Client: An arginine on a target helix stands out at this site, close to a run of acidic residues. The target is a bacterial DUF2442 domain-containing protein, and the binder is an antibody Fv.

The target sequence is: MGILAIRADERVKDVRFTEETISVDLMDGRTITVPLVWYPRLLNATPEQRSQWKVSGGGYGIHWEEIDEDLSTEGMLRGAPAPRQNLSAAEGLAT

The starting binder is: VH: QVQLVQSGAEVKKPGASVKVSCKASGYTYVHDRIHWVRQAPGQGLEWMGYIRTDDGKTRYNEKFKGKATMTSDTSASTAYMELSSLRSDDTAVYYCARTFGHIYSFEYWGQGTTVTVSS VL: DIVMTQSPSTLSASVGDRVTITCKASQSVGLLLAWYQQKPGKAPKLLISDASNLQSGVPSRFSGSGSGTEFTLTISSLQPDDFATYFCQQYYRGSYTFGQGTKLEIK

In silico complex, binder last:
């Protein structure tokens, strides 16, 4: 077992793209990488549009004003085309 | 199961205001949006704007800024749209529609609320 | 704003016909376009999302195609239940604009 982080901190540090993925670096040193196809607006965006993000939601969100897109670190971890973080966790992910 | 139930028909005089409600049932997702769509008699559909029910963020079609005000009451799972300074050409059916997360097509619609503005 | 223009505005056709409705966007919307059917007195019903994805419960005679600025809705063999008004809608950015509609009438 390796050295544990002092505590989890899932606030957004940085956002990076490849042609197929979006990667979000967290303040605690972890990186979340998910398929870009999960987020159709980001998939259909230009590289310039993708780069124009800002941190939102107290640090746990990412906002793209030009395309009006919002991601959360929790939503990326749950792995769904439609985020299910509140009442919907028991009903599945595809809605 | 997702449902949107709107308040009943309204008849108003010019200059008045009206507040239409849209009660959502079913599941709640982060960044749920309640959209409002106008359809004047015999006319097409016009997107008016949305409100995000979790944080109250709004976006308006520029045409309706100053005419429409969108609010929500998260504890009642209800979105509202208020139309001010009503004129006869505000007569229309007003629909709410709900989108979830990263799916932006309008699968879920309310039944519509007819607002009639006449002397 | 992205303007969506449908053609034709009115289309007369007979049961069994193949019909095509076109939607043009004033700028590229990628694949982020939907088609709706609306019957009098009813809310619109989603038929197709993301240009070509048929919604569950929608008959397979409906299909969508296109990308960027030009899109089509096709009904391969028109049925009596298909006489309605059809709308396209883009949702590429933070706006959700509809085409003006195409009324499909029985010939």
């Amino acid at each position: 077992m390796g050295i544990l982080a002092i505590r989890a901190d899932e606030r957004v540090k940085d956002v990076r793209f490849t042609e197929e993925t979006i990667s979000v670096d967290l303040m605690d040193g972890r990186t979340i990488t998910v398929p870009l196809v999960w987020y159709p607006r980001l998939l259909n965006a230009t590289p310039e549009q993708r780069s124009q993000w800002k941190v939102s939601g107290g640090g746990y969100g990412i906002h793209w004003e030009e395309i009006d897109e919002d991601l959360s670190t929790e939503g990326m971890l749950r792995g769904a085309p439609a985020p299910r973080q509140n009442l919907s966790a028991a009903e599945g992910l595809a809605t | 199961q997702v449902q949107l139930v709107q308040s009943g028909a309204e008849v108003k005089k010019p200059g008045a205001s009206v507040k239409v409600s849209c009660k959502a049932s079913g599941y709640t997702y982060v960044h749920d949006r309640i959209h409002w769509v106008r359809q004047a008699p015999g006319q097409g559909l016009e997107w008016m704007g949305y409100i995000r029910t979790d944080d109250g963020k709004t976006r308006y079609n520029e045409k309706f800024k100053g005419k429409a005000t969108m609010t929500s009451d998260t504890s009642a799972s209800t979105a509202y749209m208020e139309l001010s300074s009503l004129r006869s050409d505000d007569t229309a059916v007003y629909y709410c529609a709900r989108t979830f997360g990263h799916i932006y097509s309008f699968e879920y619609w309310g039944q519509g609320t007819t607002v009639t503005v006449s002397s | 704003d992205i303007v969506m223009t449908q053609s034709p505005s009115t289309l007369s056709a007979s049961v069994g016909d193949r019909v095509t409705i076109t939607c043009k966007a004033s700028q590229s919307v990628g694949l982020l376009l939907a088609w709706y059917q609306q019957k009098p007195g009813k809310a619109p019903k989603l038929l197709i999302s993301d240009a070509s994805n048929l919604q569950s419960g929608v008959p397979s005679r409906f299909s969508g195609s296109g990308s960027g600025t030009e899109f089509t809705l096709t009904i391969s063999s028109l049925q009596p239940d298909d006489f309605a008004t059809y709308f396209c809608q883009q949702y590429y950015r933070g706006s959700y604009t509809f085409g003006q509609g195409t009324k499909l009438e029985i010939k």

Consultant: That is R41, numbering sequentially along each chain, with no antibody scheme. VL Y91 and Y96 hydrogen-bond to it, while VH R33, R52 and R59 form salt bridges among the target's E65, D68 and D70. All structures and binding effects here are computed, not measured, and may be mistaken.

Client: Would H to Y at VH position 102, with G to N at VL position 94, make the binder better?

Consultant: Probably not; the prediction looks worse. VH H102 rests against target Y39 and L71 and hydrogen-bonds to E69. In a shifted pose, tyrosine keeps Y39 but trades the others for A80, P81 and the G79 backbone. VL N94 presses against target D68, which glycine only grazes. This mutant alone cannot separate the two effects.

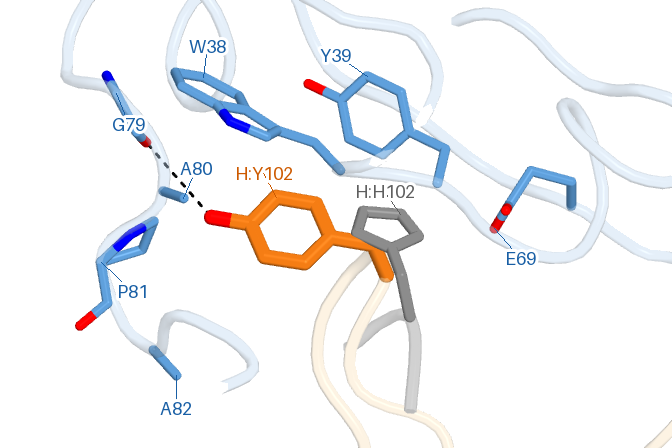
H to Y at VH position 102, with the old side chain gray, the new one orange, and target residues including Y39, E69 and P81 blue. The close-ups each come from a single predicted structure, whose polar contacts are dashed; the text goes by what most predictions agree on, which may be fewer bonds.

Client: With R to K at VH position 59 and E to A at VH position 107, does it bind more tightly or more loosely than the baseline?

Consultant: Neither; it is predicted to bind about as well. VH R59 forms salt bridges with target E65 and D68, whereas lysine finds no lasting partner, suggesting those bridges are dispensable here. VH position 107 has no stable target contact with either side chain.

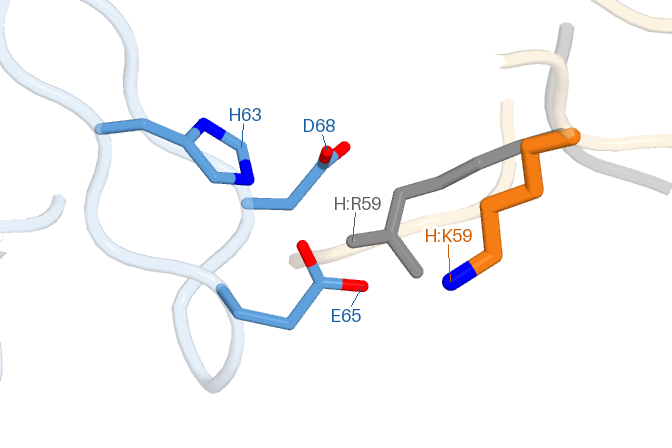
R to K at VH position 59, with target H63, E65 and D68.

Client: Does H to Y at VH position 102, by itself, tend to improve or spoil binding?

Consultant: It seems to do neither in the predictions. Tyrosine again gives up target E69 and L71, but lies against Y39 and A80 and bonds to the A80 backbone, perhaps an even exchange. That points to VL N94, alone or combined with the tyrosine, as the earlier liability.

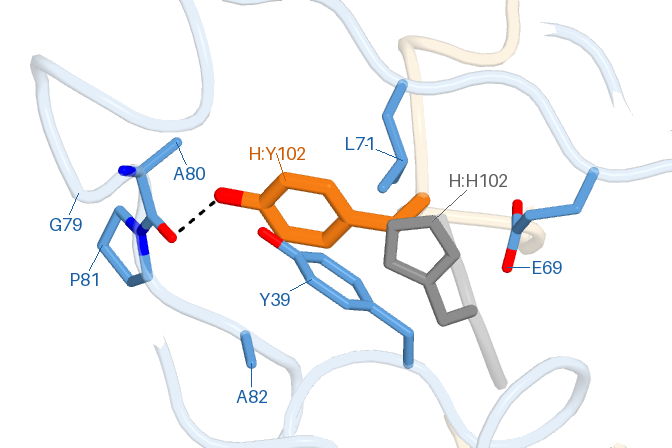
H to Y at VH position 102, with target Y39, E69, L71 and A80.

Client: Does R to N at VH position 59 reduce binding?

Consultant: No, predicted binding holds. The short, neutral asparagine loses the arginine's links to target E65 and D68. The pose moves and VH I103 meets target P81, which may compensate. A positive charge at VH position 59 appears optional in this baseline.

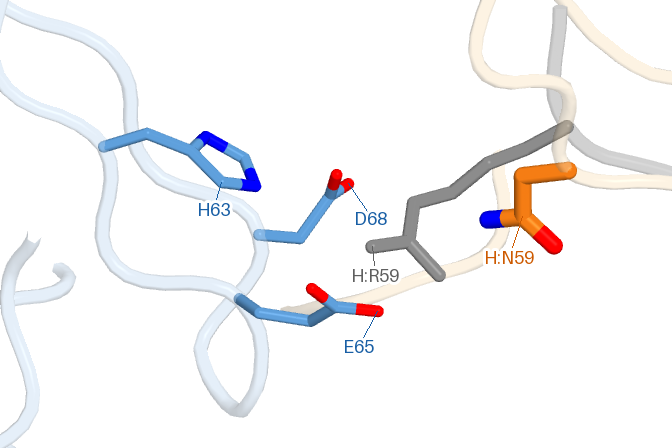
R to N at VH position 59, with target H63, E65 and D68.

Client: True or false: L to F at VL position 32, with Y to P at VL position 92, makes a weaker binder.

Consultant: True, it is predicted to be weaker. Phenylalanine sits on target P40 as leucine does, and proline only brushes R41, much like tyrosine. As the pose shifts, VH R59 loses its salt bridge to target D68, though that loss is tolerated elsewhere. Proline may constrain CDR-L3, or phenylalanine may be too bulky; the contacts do not decide it.

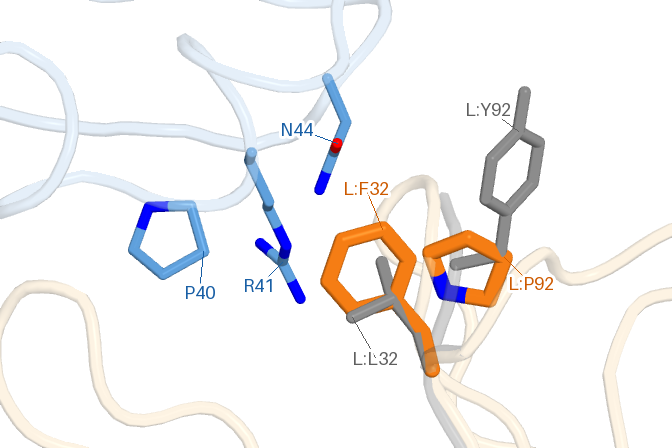
L to F at VL position 32 and Y to P at VL position 92, with target P40, R41 and N44 and the old binder laid onto the new pose.

Client: Would V to L at VH position 30, with Y to L at VL position 92, hurt how it sticks?

Consultant: No, the prediction shows no real effect. Neither residue at VH position 30 holds a target contact. VL L92 settles against target N44 and bonds to R41 through its own backbone, where tyrosine skims both. Added contacts do not necessarily make a better design.

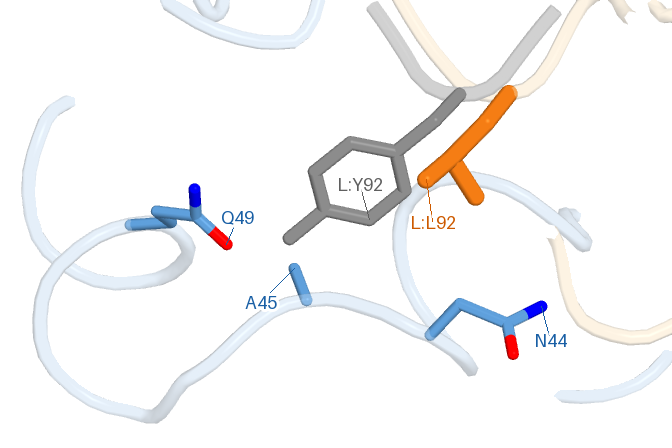
Y to L at VL position 92, with target N44, A45 and Q49.

Client: Would R to K at VH position 59, alone, make the binder better?

Consultant: Probably not; predicted binding looks unchanged. Lysine keeps the charge but loses the salt bridges, only grazing target D68, while VH I103 gains target P81. Even a conservative replacement need not reproduce the reach and hydrogen bonding of arginine.

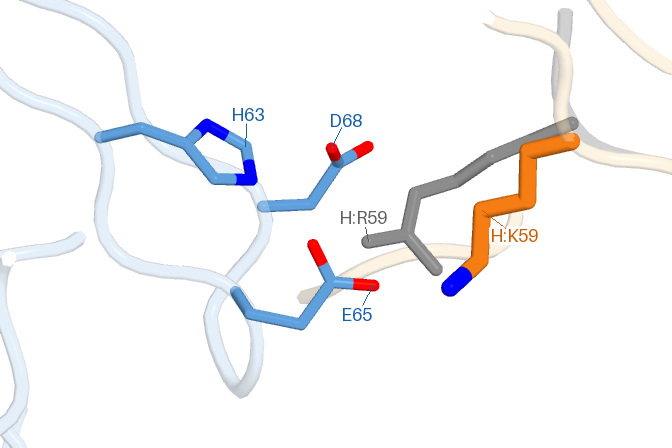
R to K at VH position 59, beside target H63, E65 and D68.

Client: Does H to R at VH position 102 give tighter or looser binding than the baseline?

Consultant: Neither; modelled binding is about the same. Arginine leaves target E69 and L71, stretches along W38, Y39, A80 and P83, and bonds to the backbones of W38 and P81. With some movement of the binder, this area seems to accept several large side chains capable of hydrogen bonding.

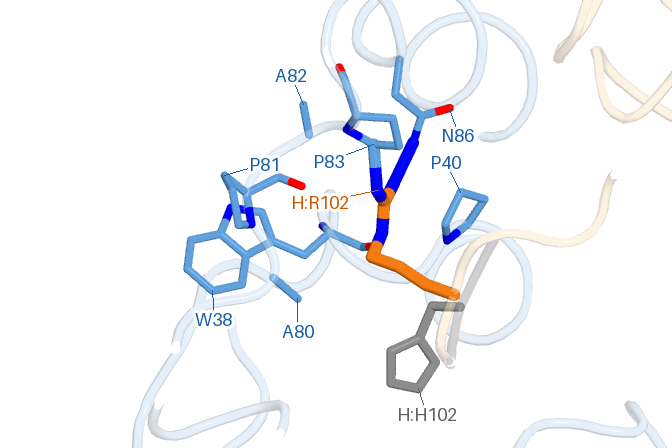
H to R at VH position 102, with target W38, A80, P81 and P83 and the old binder laid onto the new pose.

Client: Does Y to W at VL position 92 tend to improve or spoil binding?

Consultant: It is predicted to improve it, and this mutant becomes the baseline. In place of tyrosine's glancing contacts, tryptophan leans on target N44 and its backbone bonds to R41. The pose shifts, bringing VH I103 against target P81. Leucine makes the same N44 and R41 contacts without a gain, so the broad indole ring may simply fit this helix surface better.

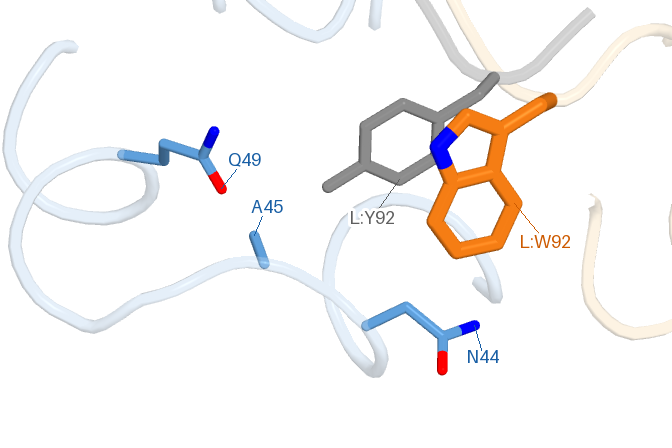
Y to W at VL position 92, with target N44, A45 and Q49.

Client: Does Y to A at VH position 104 reduce binding?

Consultant: No, it increases predicted binding, and the edit joins VL W92 in the baseline. This CDR-H3 tyrosine lies against target R41 and E69 and hydrogen-bonds to E69; alanine scarcely reaches R41. But the binder resettles: VH V30 meets target Y60, VH K57 meets target H63, and VH H102 forms a backbone-to-backbone hydrogen bond with target D70. Removing the ring plausibly lets the rest of the interface seat better.

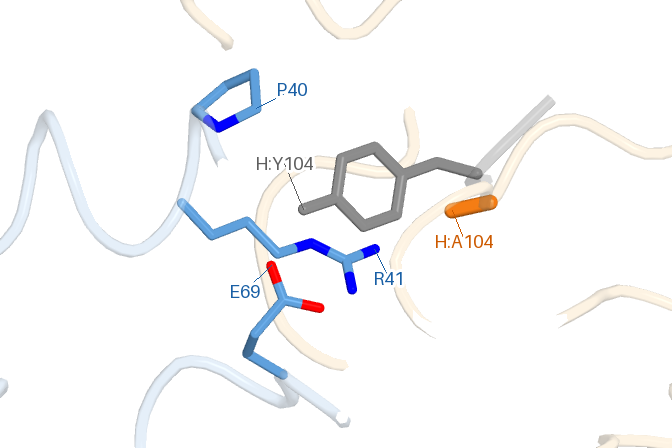
Y to A at VH position 104, with target P40, R41 and E69.

Client: True or false: T to I at VH position 28, with R to L at VH position 33, weakens binding.

Consultant: True, it is predicted to become far weaker. VH R33, although near the like charge of target R41, forms salt bridges with D68 and D70 and bonds to the D68 backbone. Leucine does none of this, and in the altered pose VH V30 and H31 lose contacts too, despite new ones forming elsewhere. VH position 28 has no stable contact either way, so losing the arginine is the likelier cause, though it is not isolated.

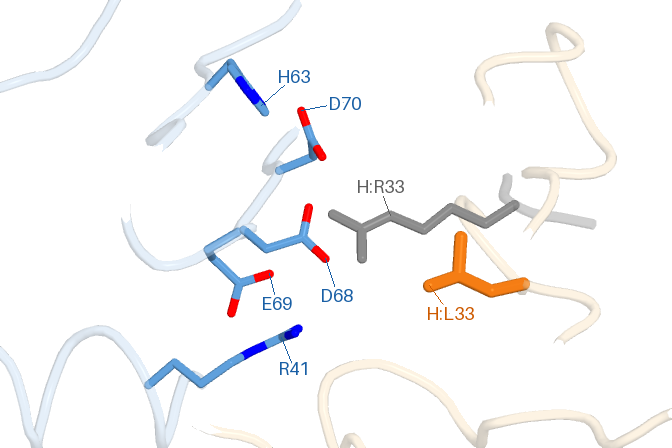
R to L at VH position 33, with target R41, D68 and D70.

Client: Would L to I at VL position 32, with R to L at VL position 93, hurt how it sticks?

Consultant: No, it is expected to help, actually, and both edits enter the baseline. Isoleucine keeps leucine's contacts with target P40 and R41 and adds N44. VL L93 gives up arginine's hydrogen bonds to target Q49 and the N44 backbone, and only skims Q49, E66 and I67. Snugger packing on the helix could help, as could not having to strip water from an arginine, but neither edit can take the credit alone.

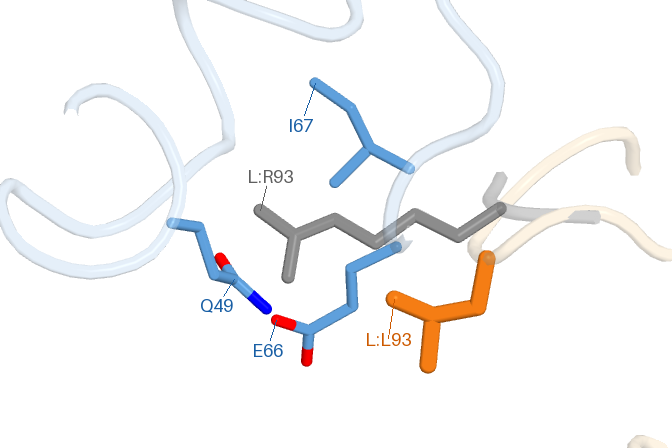
R to L at VL position 93, with target Q49, E66 and I67 and the old binder laid onto the new pose.

Client: Would D to E at VL position 50, with Y to G at VL position 96, make the binder better?

Consultant: Probably not; the prediction looks far worse. In the baseline, VL D50 rests on target P40, and VL Y96 hydrogen-bonds to target R41 and D68, linking the helix and the acidic strand. The mutant cannot be placed reliably on the target, so its contacts are unknown. Removing that tyrosine is the more drastic change, but the longer glutamate may contribute.

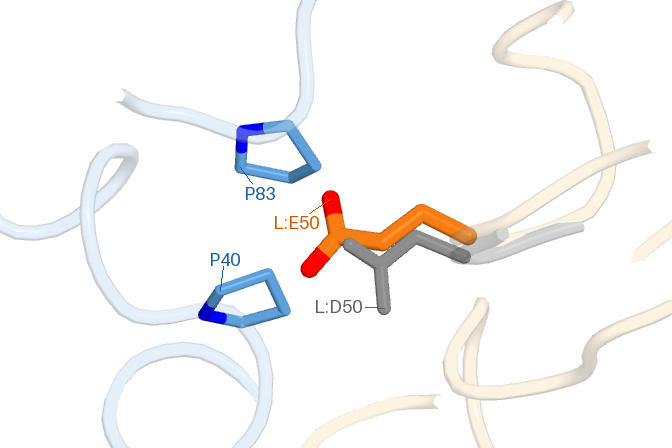
D to E at VL position 50, with target P40 and P83 and the mutant laid onto the baseline's pose.

Client: With Y to A at VH position 27, is binding tighter or looser?

Consultant: Neither; it is computed to bind about as well. Neither side chain at this CDR-H1 position keeps a target contact, which probably explains the tolerance. The baseline retains tyrosine.

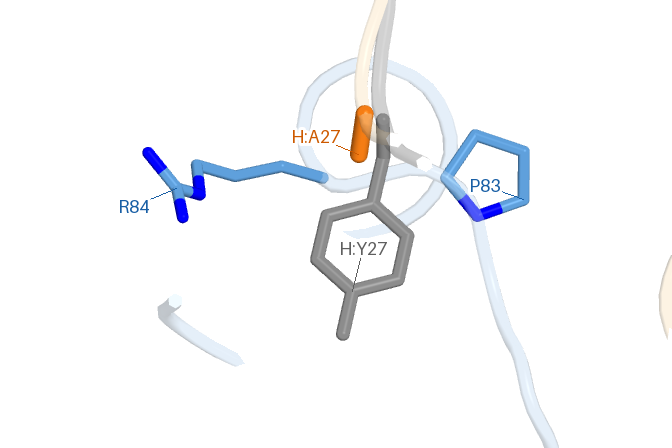
Y to A at VH position 27, with target P83 and R84 and the old binder laid onto the new pose.

Client: Do Y to N at VL position 91 and W to Y at VL position 92 together improve or spoil binding?

Consultant: They are predicted to spoil it. VL position 91 only brushes target R41 before and after. VL W92 now spreads across target R41, N44, A45 and I67, while tyrosine keeps just N44. New contacts from VH H102 to target R41 and VL L93 to target I67 apparently do not compensate. This fits the earlier preference for tryptophan, though the asparagine may also matter.

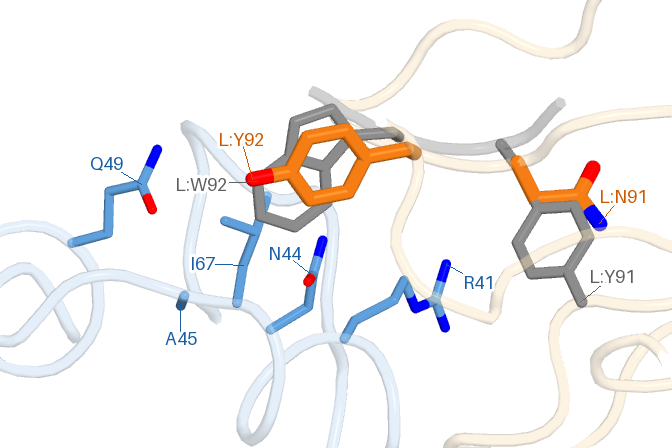
Y to N at VL position 91 and W to Y at VL position 92, with target R41, N44, A45 and I67.

Client: Which design comes out best overall?

Consultant: The one carrying VH A104 with VL I32, W92 and L93. It is predicted to bind far better than the start, and its interface is modelled with confidence.

Its sequence is: VH: QVQLVQSGAEVKKPGASVKVSCKASGYTYVHDRIHWVRQAPGQGLEWMGYIRTDDGKTRYNEKFKGKATMTSDTSASTAYMELSSLRSDDTAVYYCARTFGHIASFEYWGQGTTVTVSS VL: DIVMTQSPSTLSASVGDRVTITCKASQSVGLILAWYQQKPGKAPKLLISDASNLQSGVPSRFSGSGSGTEFTLTISSLQPDDFATYFCQQYWLGSYTFGQGTKLEIK

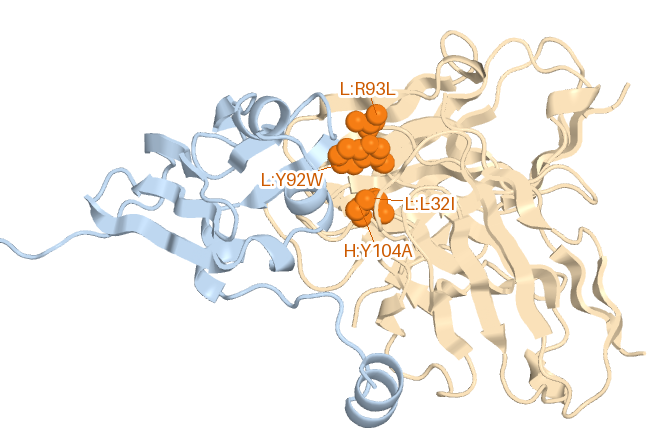
The whole final complex, with the target pale blue, the binder pale orange and side chains that differ from the start as orange spheres.

Client: What does this target want from a binder?

Consultant: The predictions favor positive charge and hydrogen bond donors facing its acidic strand: VH R33 at D68 and D70, supported in the model by VH R52 and Y50. They also favor keeping VL Y96, whose hydroxyl can link target R41 and D68. Over the target surface from P40 to A45, they favor a broad aromatic at VL position 92, along with the aliphatic pair VL I32 and L93. VH position 104 does better with small alanine than with tyrosine, while VH positions 59 and 102 tolerate the polar replacements tried, at least in the starting binder.

The predictions argue most strongly against combinations that remove VH R33 or VL Y96. They also disfavor VL N94 with VH Y102, VL F32 with P92, and VL N91 with Y92. Overall, they favor preserving the polar network around target D68 and D70, covering the surface around R41 and N44, and leaving CDR-H3 room to settle.